# Mutating a minibinder against an SCP2 domain protein

The target is an SCP2 domain-containing protein from a Candidatus Lokiarchaeota archaeon.

Target sequence: MNGSQNENLIGFASLMHNQFVRPLENSEKFKERYKDVNLQLFFNITDASHSAVLILKNGIIDIEGIAQVDKDELEKARNQCDAMVETDMKTFVTMNDMSMIKTLGKIISGKLKIKGGKHLKLLQELRVLAEEEDAQDFF

Starting binder sequence: SKKVPETPDRREILKEIAETVVKLAPYIFGGLSAAEVRGEVNIFLKQHETVKNEELEKLLKKLRKLLEEEERS

Every structure and every change in binding described here is a prediction, not a measurement.

1. After Asp9Glu, how well does this binder bind? Asp9, in the binder's first helix, has no steady contact with the target. Result: probably about as well as before. Glu9 makes no steady contact either, so lengthening this acidic side chain seems to matter little. The starting binder remains the template, the best design so far, on which each new one is built.

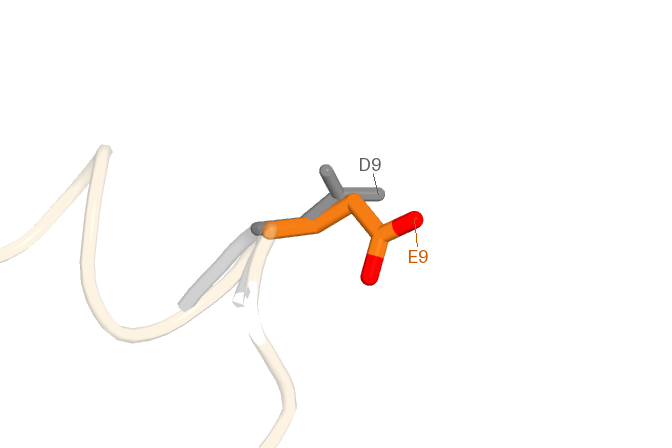
Asp9Glu, with no target residue near enough to draw; in the close-ups the old side chain is gray, the new one orange and target residues blue. The close-ups each come from a single predicted structure, whose polar contacts are dashed; the text goes by what most predictions agree on, which may be fewer bonds.

2. Does Leu66Gly improve predicted binding? Leu66, in the binder's third helix, rests against the target's Ile107. Result: no, it makes predicted binding worse, and the model cannot place the binder reliably. Glycine has no side chain to cover Ile107 and tends to destabilize helices, either of which could explain the loss. Leu66 stays.

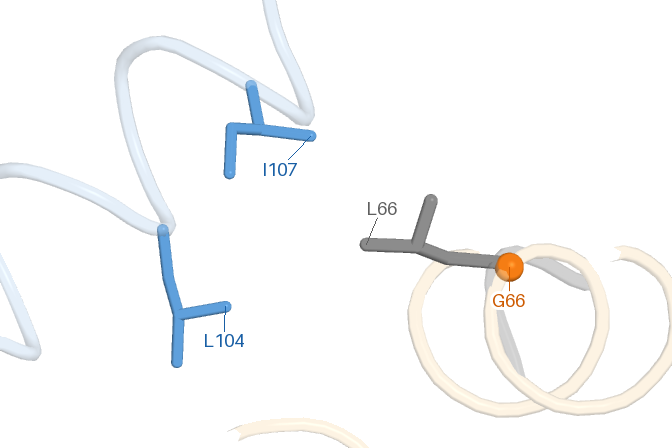
Leu66Gly laid onto the template's pose, with target Leu104 and Ile107.

3. If the Phe29Lys design were made, would it be expected to lose grip on the target? Phe29, in a binder loop, lies against the target's Met100, Thr103 and Leu104. Result: no, its predicted grip tightens greatly. Lys29 still touches Met100 and forms hydrogen bonds to the target backbone at Asn96 and Met98. The binder's Ile28 gains contact with Met100 and Leu104, and its Glu40 gains a hydrogen bond to the Met100 backbone. Lysine probably suits this spot because its carbon chain can lie along methionine while its amine reaches backbone carbonyls, which a phenyl ring cannot hydrogen-bond to. This design becomes the template.

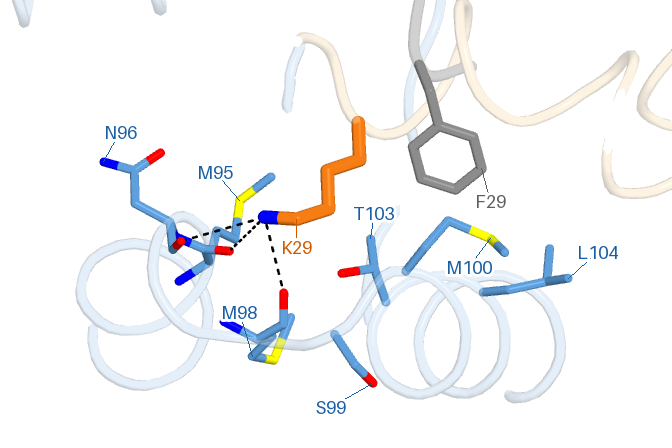
Phe29Lys, with target residues including Asn96, Met98, Met100, Thr103 and Leu104.

4. Does Gln47Met + Leu66Tyr give better predicted affinity than the template has? Gln47, in the binder's second helix, has no steady target contact, while Leu66 touches the target's Ile107. Result: no, far poorer predicted affinity, with no dependable binding arrangement. The contacts do not explain the drop, and this design alone cannot say which mutation is responsible. Neither is kept.

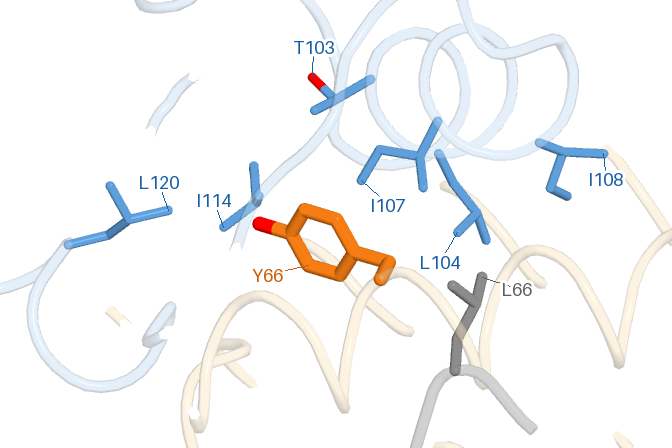
Leu66Tyr laid onto the template's pose, with target residues including Leu104, Ile107, Ile108 and Ile114.

5. Would the Val37Phe + Lys62Thr design be expected to bind less well than the template? Val37, in the binder's second helix, meets the target's Met100, and Lys62, in the third, just grazes the target's Ile108. Result: yes, much less well in the prediction, and its position on the target is uncertain. A phenyl ring may crowd the space by Met100, or threonine may weaken the helix, but the two effects cannot be separated. The template stands.

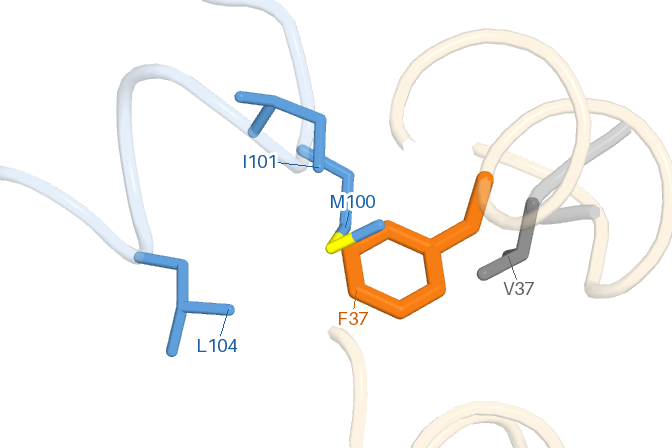
Val37Phe laid onto the template's pose, with target Met100, Ile101 and Leu104.

6. After Glu40Leu, how well does this binder bind? Glu40, in the binder's second helix, touches the target's Met100 and hydrogen-bonds to the backbone of Met100 and Ile101. Result: probably far less well than before, and no convincing complex emerges. Those target residues begin a helix, where exposed backbone NH groups welcome a carboxylate. Leucine cannot accept hydrogen bonds, which is the likely problem. Glu40 stays.

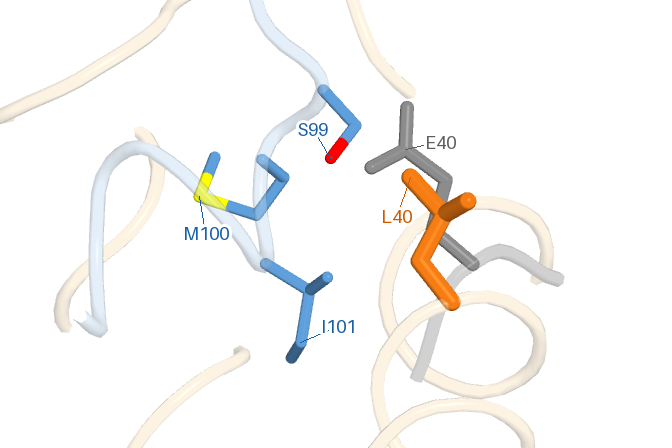
Glu40Leu, with target Ser99, Met100 and Ile101.

7. Does Phe44Ser improve predicted binding? Phe44, a turn further along the binder's second helix, sits against the target's Ile101. Result: no, it makes predicted binding much worse, leaving the docking in doubt. Small, polar serine probably leaves bare a hydrophobic surface that the ring covered. The mutation is dropped.

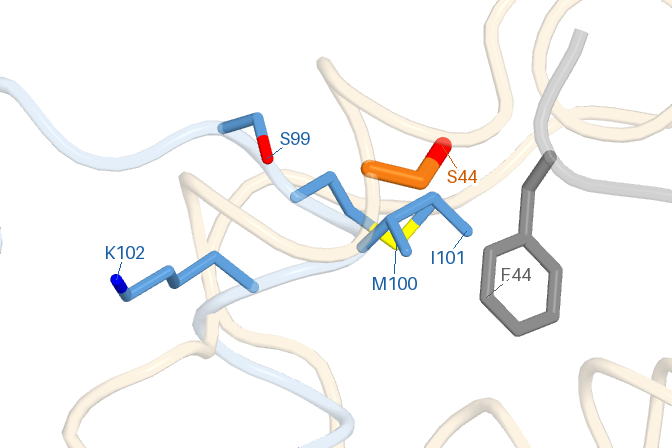
Phe44Ser laid onto the template's pose, with target Ser99, Met100, Ile101 and Lys102.

8. If the Leu63Arg design were made, would it be expected to lose grip? Leu63, in the binder's third helix, contacts the target's Leu104. Result: yes, its predicted grip loosens sharply, and the model finds no trustworthy placement. Arginine would bring a long, charged side chain into a contact between leucines, where shedding its water is likely to be costly. Leu63 stays.

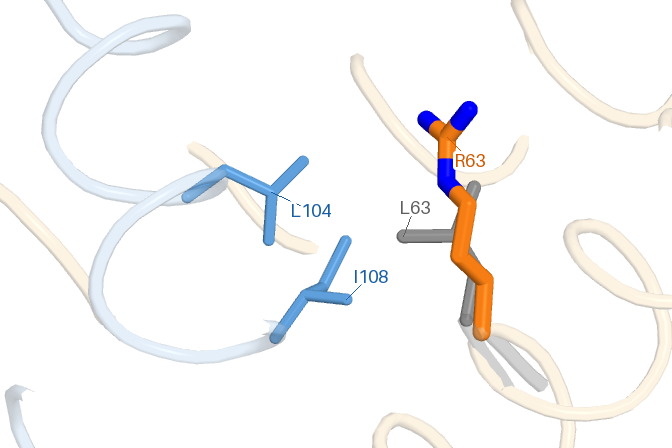
Leu63Arg laid onto the template's pose, with target Leu104 and Ile108.

9. Does Tyr27Trp + Gly31Leu give better predicted affinity than the template has? Tyr27, in the binder's first helix, lies against the target's Gly117 and Lys118. Gly31, in the following loop, has no steady target contact. Result: no, much poorer predicted affinity, without a clear binding mode. Tryptophan may be too bulky here, or the loop may need glycine's backbone freedom. Either could be at fault, and both mutations are discarded.

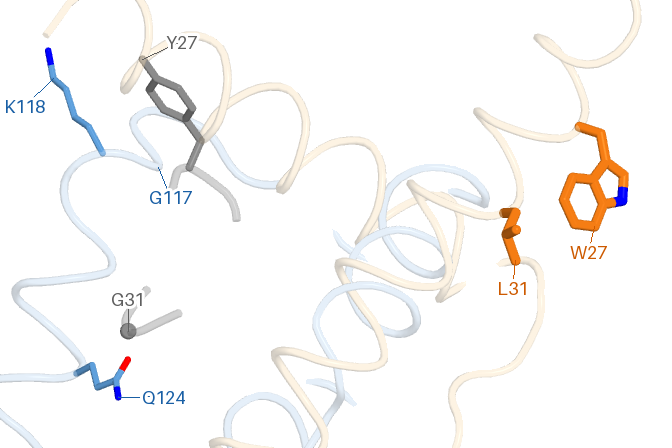
Tyr27Trp + Gly31Leu laid onto the template's pose, with target Gly117, Lys118 and Gln124.

10. Would the Glu40Met design be expected to bind less well than the template? The binder's Glu40 both touches the target's Met100 and hydrogen-bonds to the backbone there and at Ile101. Result: yes, far less well in the prediction, with no reliable docking. Methionine has roughly glutamate's reach and flexibility but lacks its carboxylate. Taken with the leucine result, this suggests that the polar end is what counts, so Glu40 is retained.

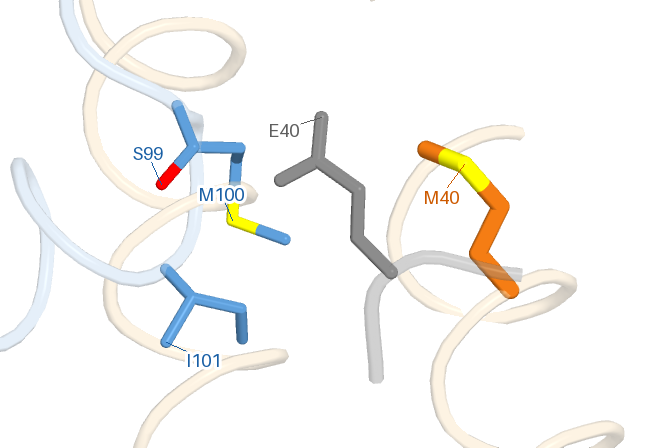
Glu40Met laid onto the template's pose, with target Ser99, Met100 and Ile101.

11. After Asp9Glu + Leu66Tyr, how well does this binder bind? The binder's Asp9 has no steady target contact, and its Leu66 leans on the target's Ile107. Result: probably far better than before. Tyr66 keeps the Ile107 contact, while Glu9 still makes no steady contact. Elsewhere, binder Ile28 gains target Thr103, Glu40 gains a close contact with Ile101, and Phe44 gains Leu104. Binder Val21 and Val37 lose their snug fit with Met100, and Glu40 loses its hydrogen bond to that residue.

Since Asp9Glu was about neutral in design 1, the likelier cause is tyrosine, whose broad ring may cover Ile107 better and settle the binder slightly differently. It was never tried alone, however. This result also casts suspicion on Gln47Met in design 4. Both of the present mutations join Lys29 in the new template.

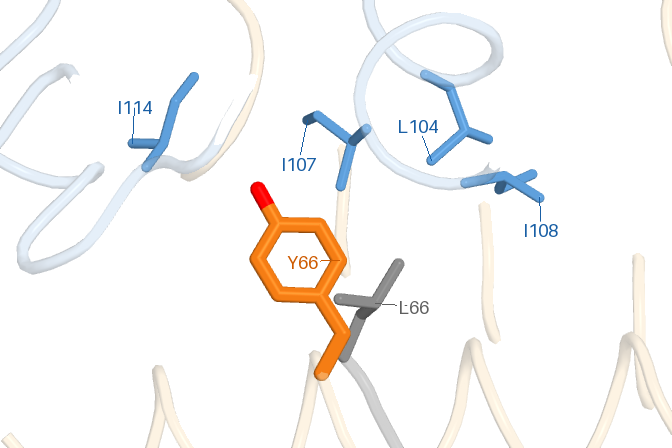
Leu66Tyr, with target Leu104, Ile107, Ile108 and Ile114.

12. Does Lys62Tyr + Tyr66Ile improve predicted binding? On the binder's third helix, Lys62 only brushes the target's Ile108, while Tyr66 rests on Ile107. Result: no, it makes predicted binding much worse. Tyr62 does settle against Ile108, but Ile66 scarcely reaches Ile107. Binder Leu63 loses target Leu104 and Ile108, and Ile28 loses Thr103. New contacts from binder Ala25 to Met100, Ile28 to Ile114 and Lys29 to the Asn96 backbone evidently do not compensate. The third helix may sit less well, though neither mutation can be singled out. The template is unchanged.

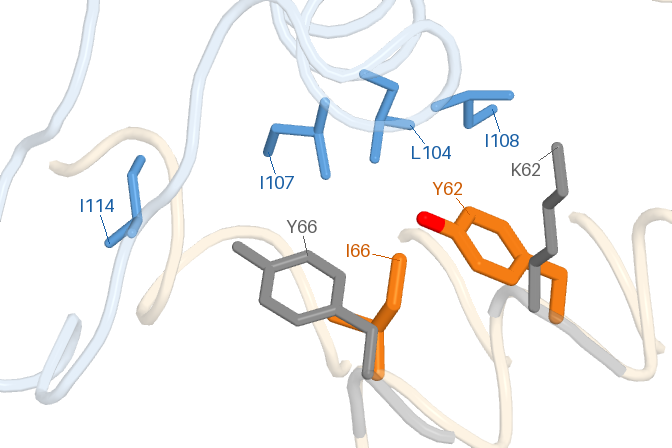
Lys62Tyr + Tyr66Ile, with target Leu104, Ile107, Ile108 and Ile114.

13. If the Tyr27Glu + Leu32Met design were made, would it be expected to lose grip? The binder's Tyr27 lies along the target's Gly117 and Lys118, and Leu32, in the binder loop, touches Met100. Result: yes, its predicted grip loosens greatly, and the complex becomes uncertain. Glutamate might pair with Lys118, but it gives up the flat ring that can lie over a glycine. Flexible methionine may also fit less firmly than leucine. The blame cannot be divided, and neither is kept.

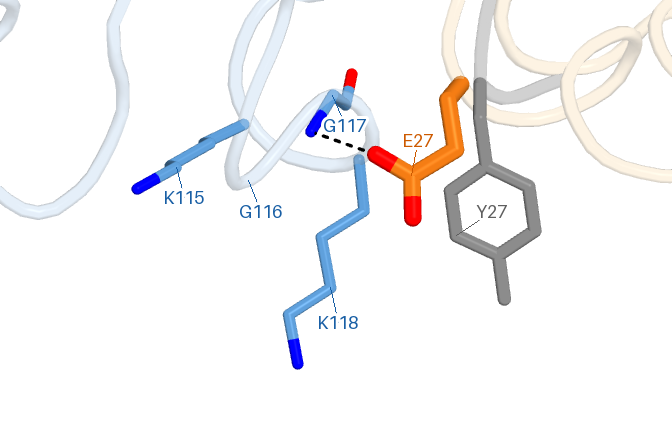
Tyr27Glu, with target Lys115, Gly116, Gly117 and Lys118.

14. Does Val21Ile + Val37Leu give better predicted affinity than the template has? Val21, in the binder's first helix, contacts the target's Leu104, and Val37 now only skims Met100. Result: no, poorer predicted affinity. Ile21 reaches Met100 and Ile101 as well as Leu104, while Leu37 still makes only glancing contact with Met100. The binder's Phe44 loses Leu104, so the added bulk may displace a useful neighbor, although neither mutation is tested separately. Both valines stay.

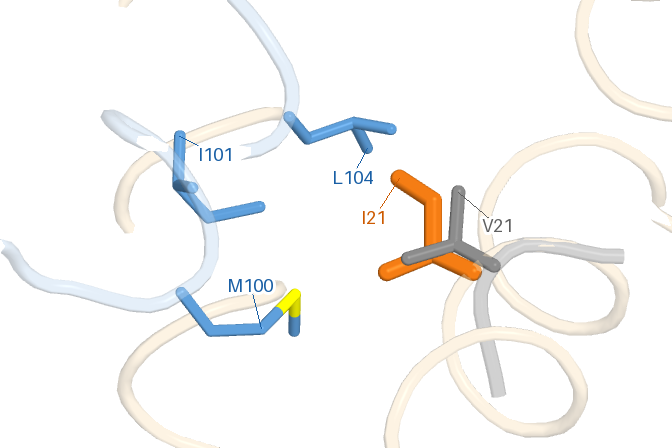
Val21Ile, with target Met100, Ile101 and Leu104.

15. Would the Phe44Leu design be expected to bind less well than the template? The binder's Phe44 now spans the target's Ile101, Leu104 and Ile108. Result: yes, much less well in the prediction, and the model cannot settle on a placement. Leucine is hydrophobic, yet it fares badly just as serine did, suggesting that this position needs the ring's size and shape. Phe44 stays.

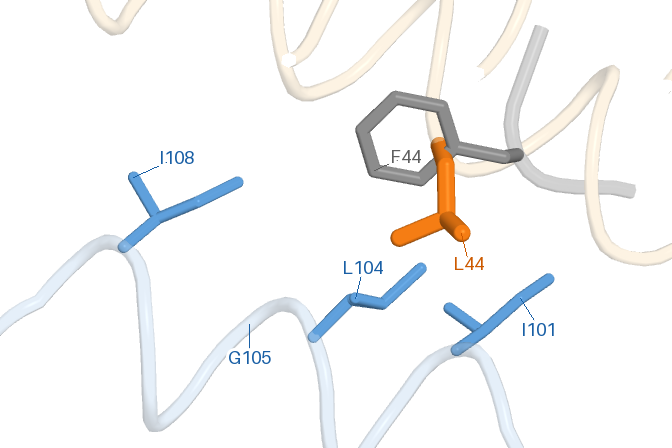
Phe44Leu, with target Ile101, Leu104, Gly105 and Ile108.

16. After Tyr66Arg, how well does this binder bind? The binder's Tyr66 covers the target's Ile107. Result: probably far less well than before. Arg66 makes only faint contact with target Ile107 and Ile114. The binder's Glu70 also loses its contact with target Lys115 and its hydrogen bond to the Gly116 backbone. A flexible, charged side chain is probably a poor cover for these isoleucines, and it may draw nearby Glu70 away from the target. Tyr66 stays.

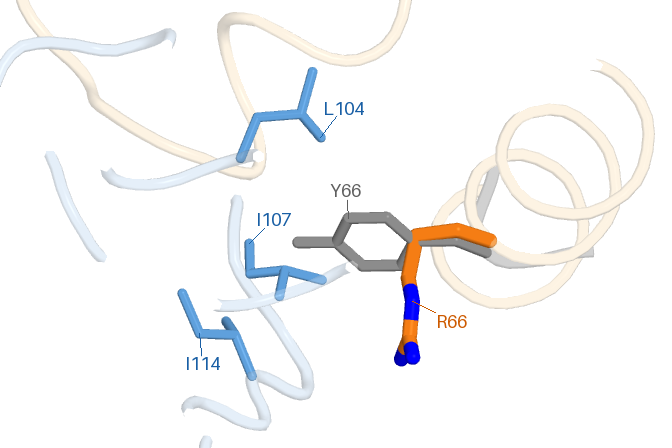
Tyr66Arg, with target Leu104, Ile107 and Ile114.

The best design overall is design 11, which carries Asp9Glu + Phe29Lys + Leu66Tyr. It is predicted to bind far better than the starting binder, and its modelled interface is confident.

Final binder sequence: SKKVPETPERREILKEIAETVVKLAPYIKGGLSAAEVRGEVNIFLKQHETVKNEELEKLLKKLRKYLEEEERS

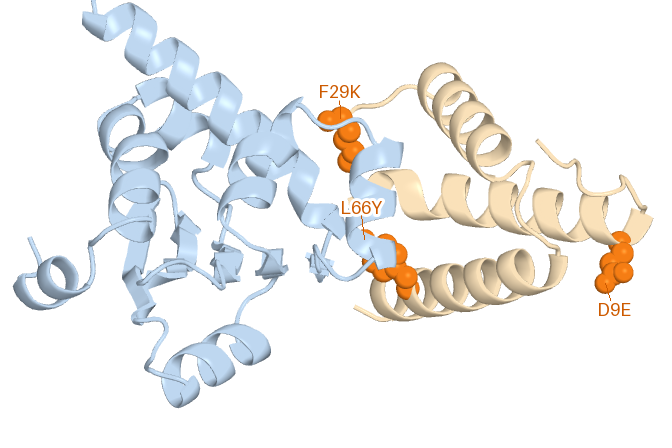
The final complex, with the target pale blue, the binder pale orange and the side chains that differ from the start shown as orange spheres.

The predictions favor a well-fitted hydrophobic cover for the target helix bearing Met100, Ile101, Leu104, Ile107 and Ile108. On the binder, that means aromatic rings at Phe44 and probably Tyr66, a nonpolar Leu63, and support from Val21, Ile28, Leu32 and Leu59. Around this patch, they favor polar side chains that can reach the target backbone: Lys29 at Met98 and Glu40 at Ile101. Binder Glu70 also bonds to the backbone at Gly116 and Gly117, and Tyr27 lies over Gly117 and Lys118. Ile28, Leu59 and Glu70 were never mutated, and Val21, Tyr27 and Leu32 changed only in paired mutations, so their needs are less certain.

The predictions argue against smaller side chains at binder position 44, glycine at 66, arginine at 63 or 66, and hydrophobic replacements for Glu40. Enlarging Val21 and Val37 together is also disfavored: extra contacts seem to help only when the neighboring residues keep theirs.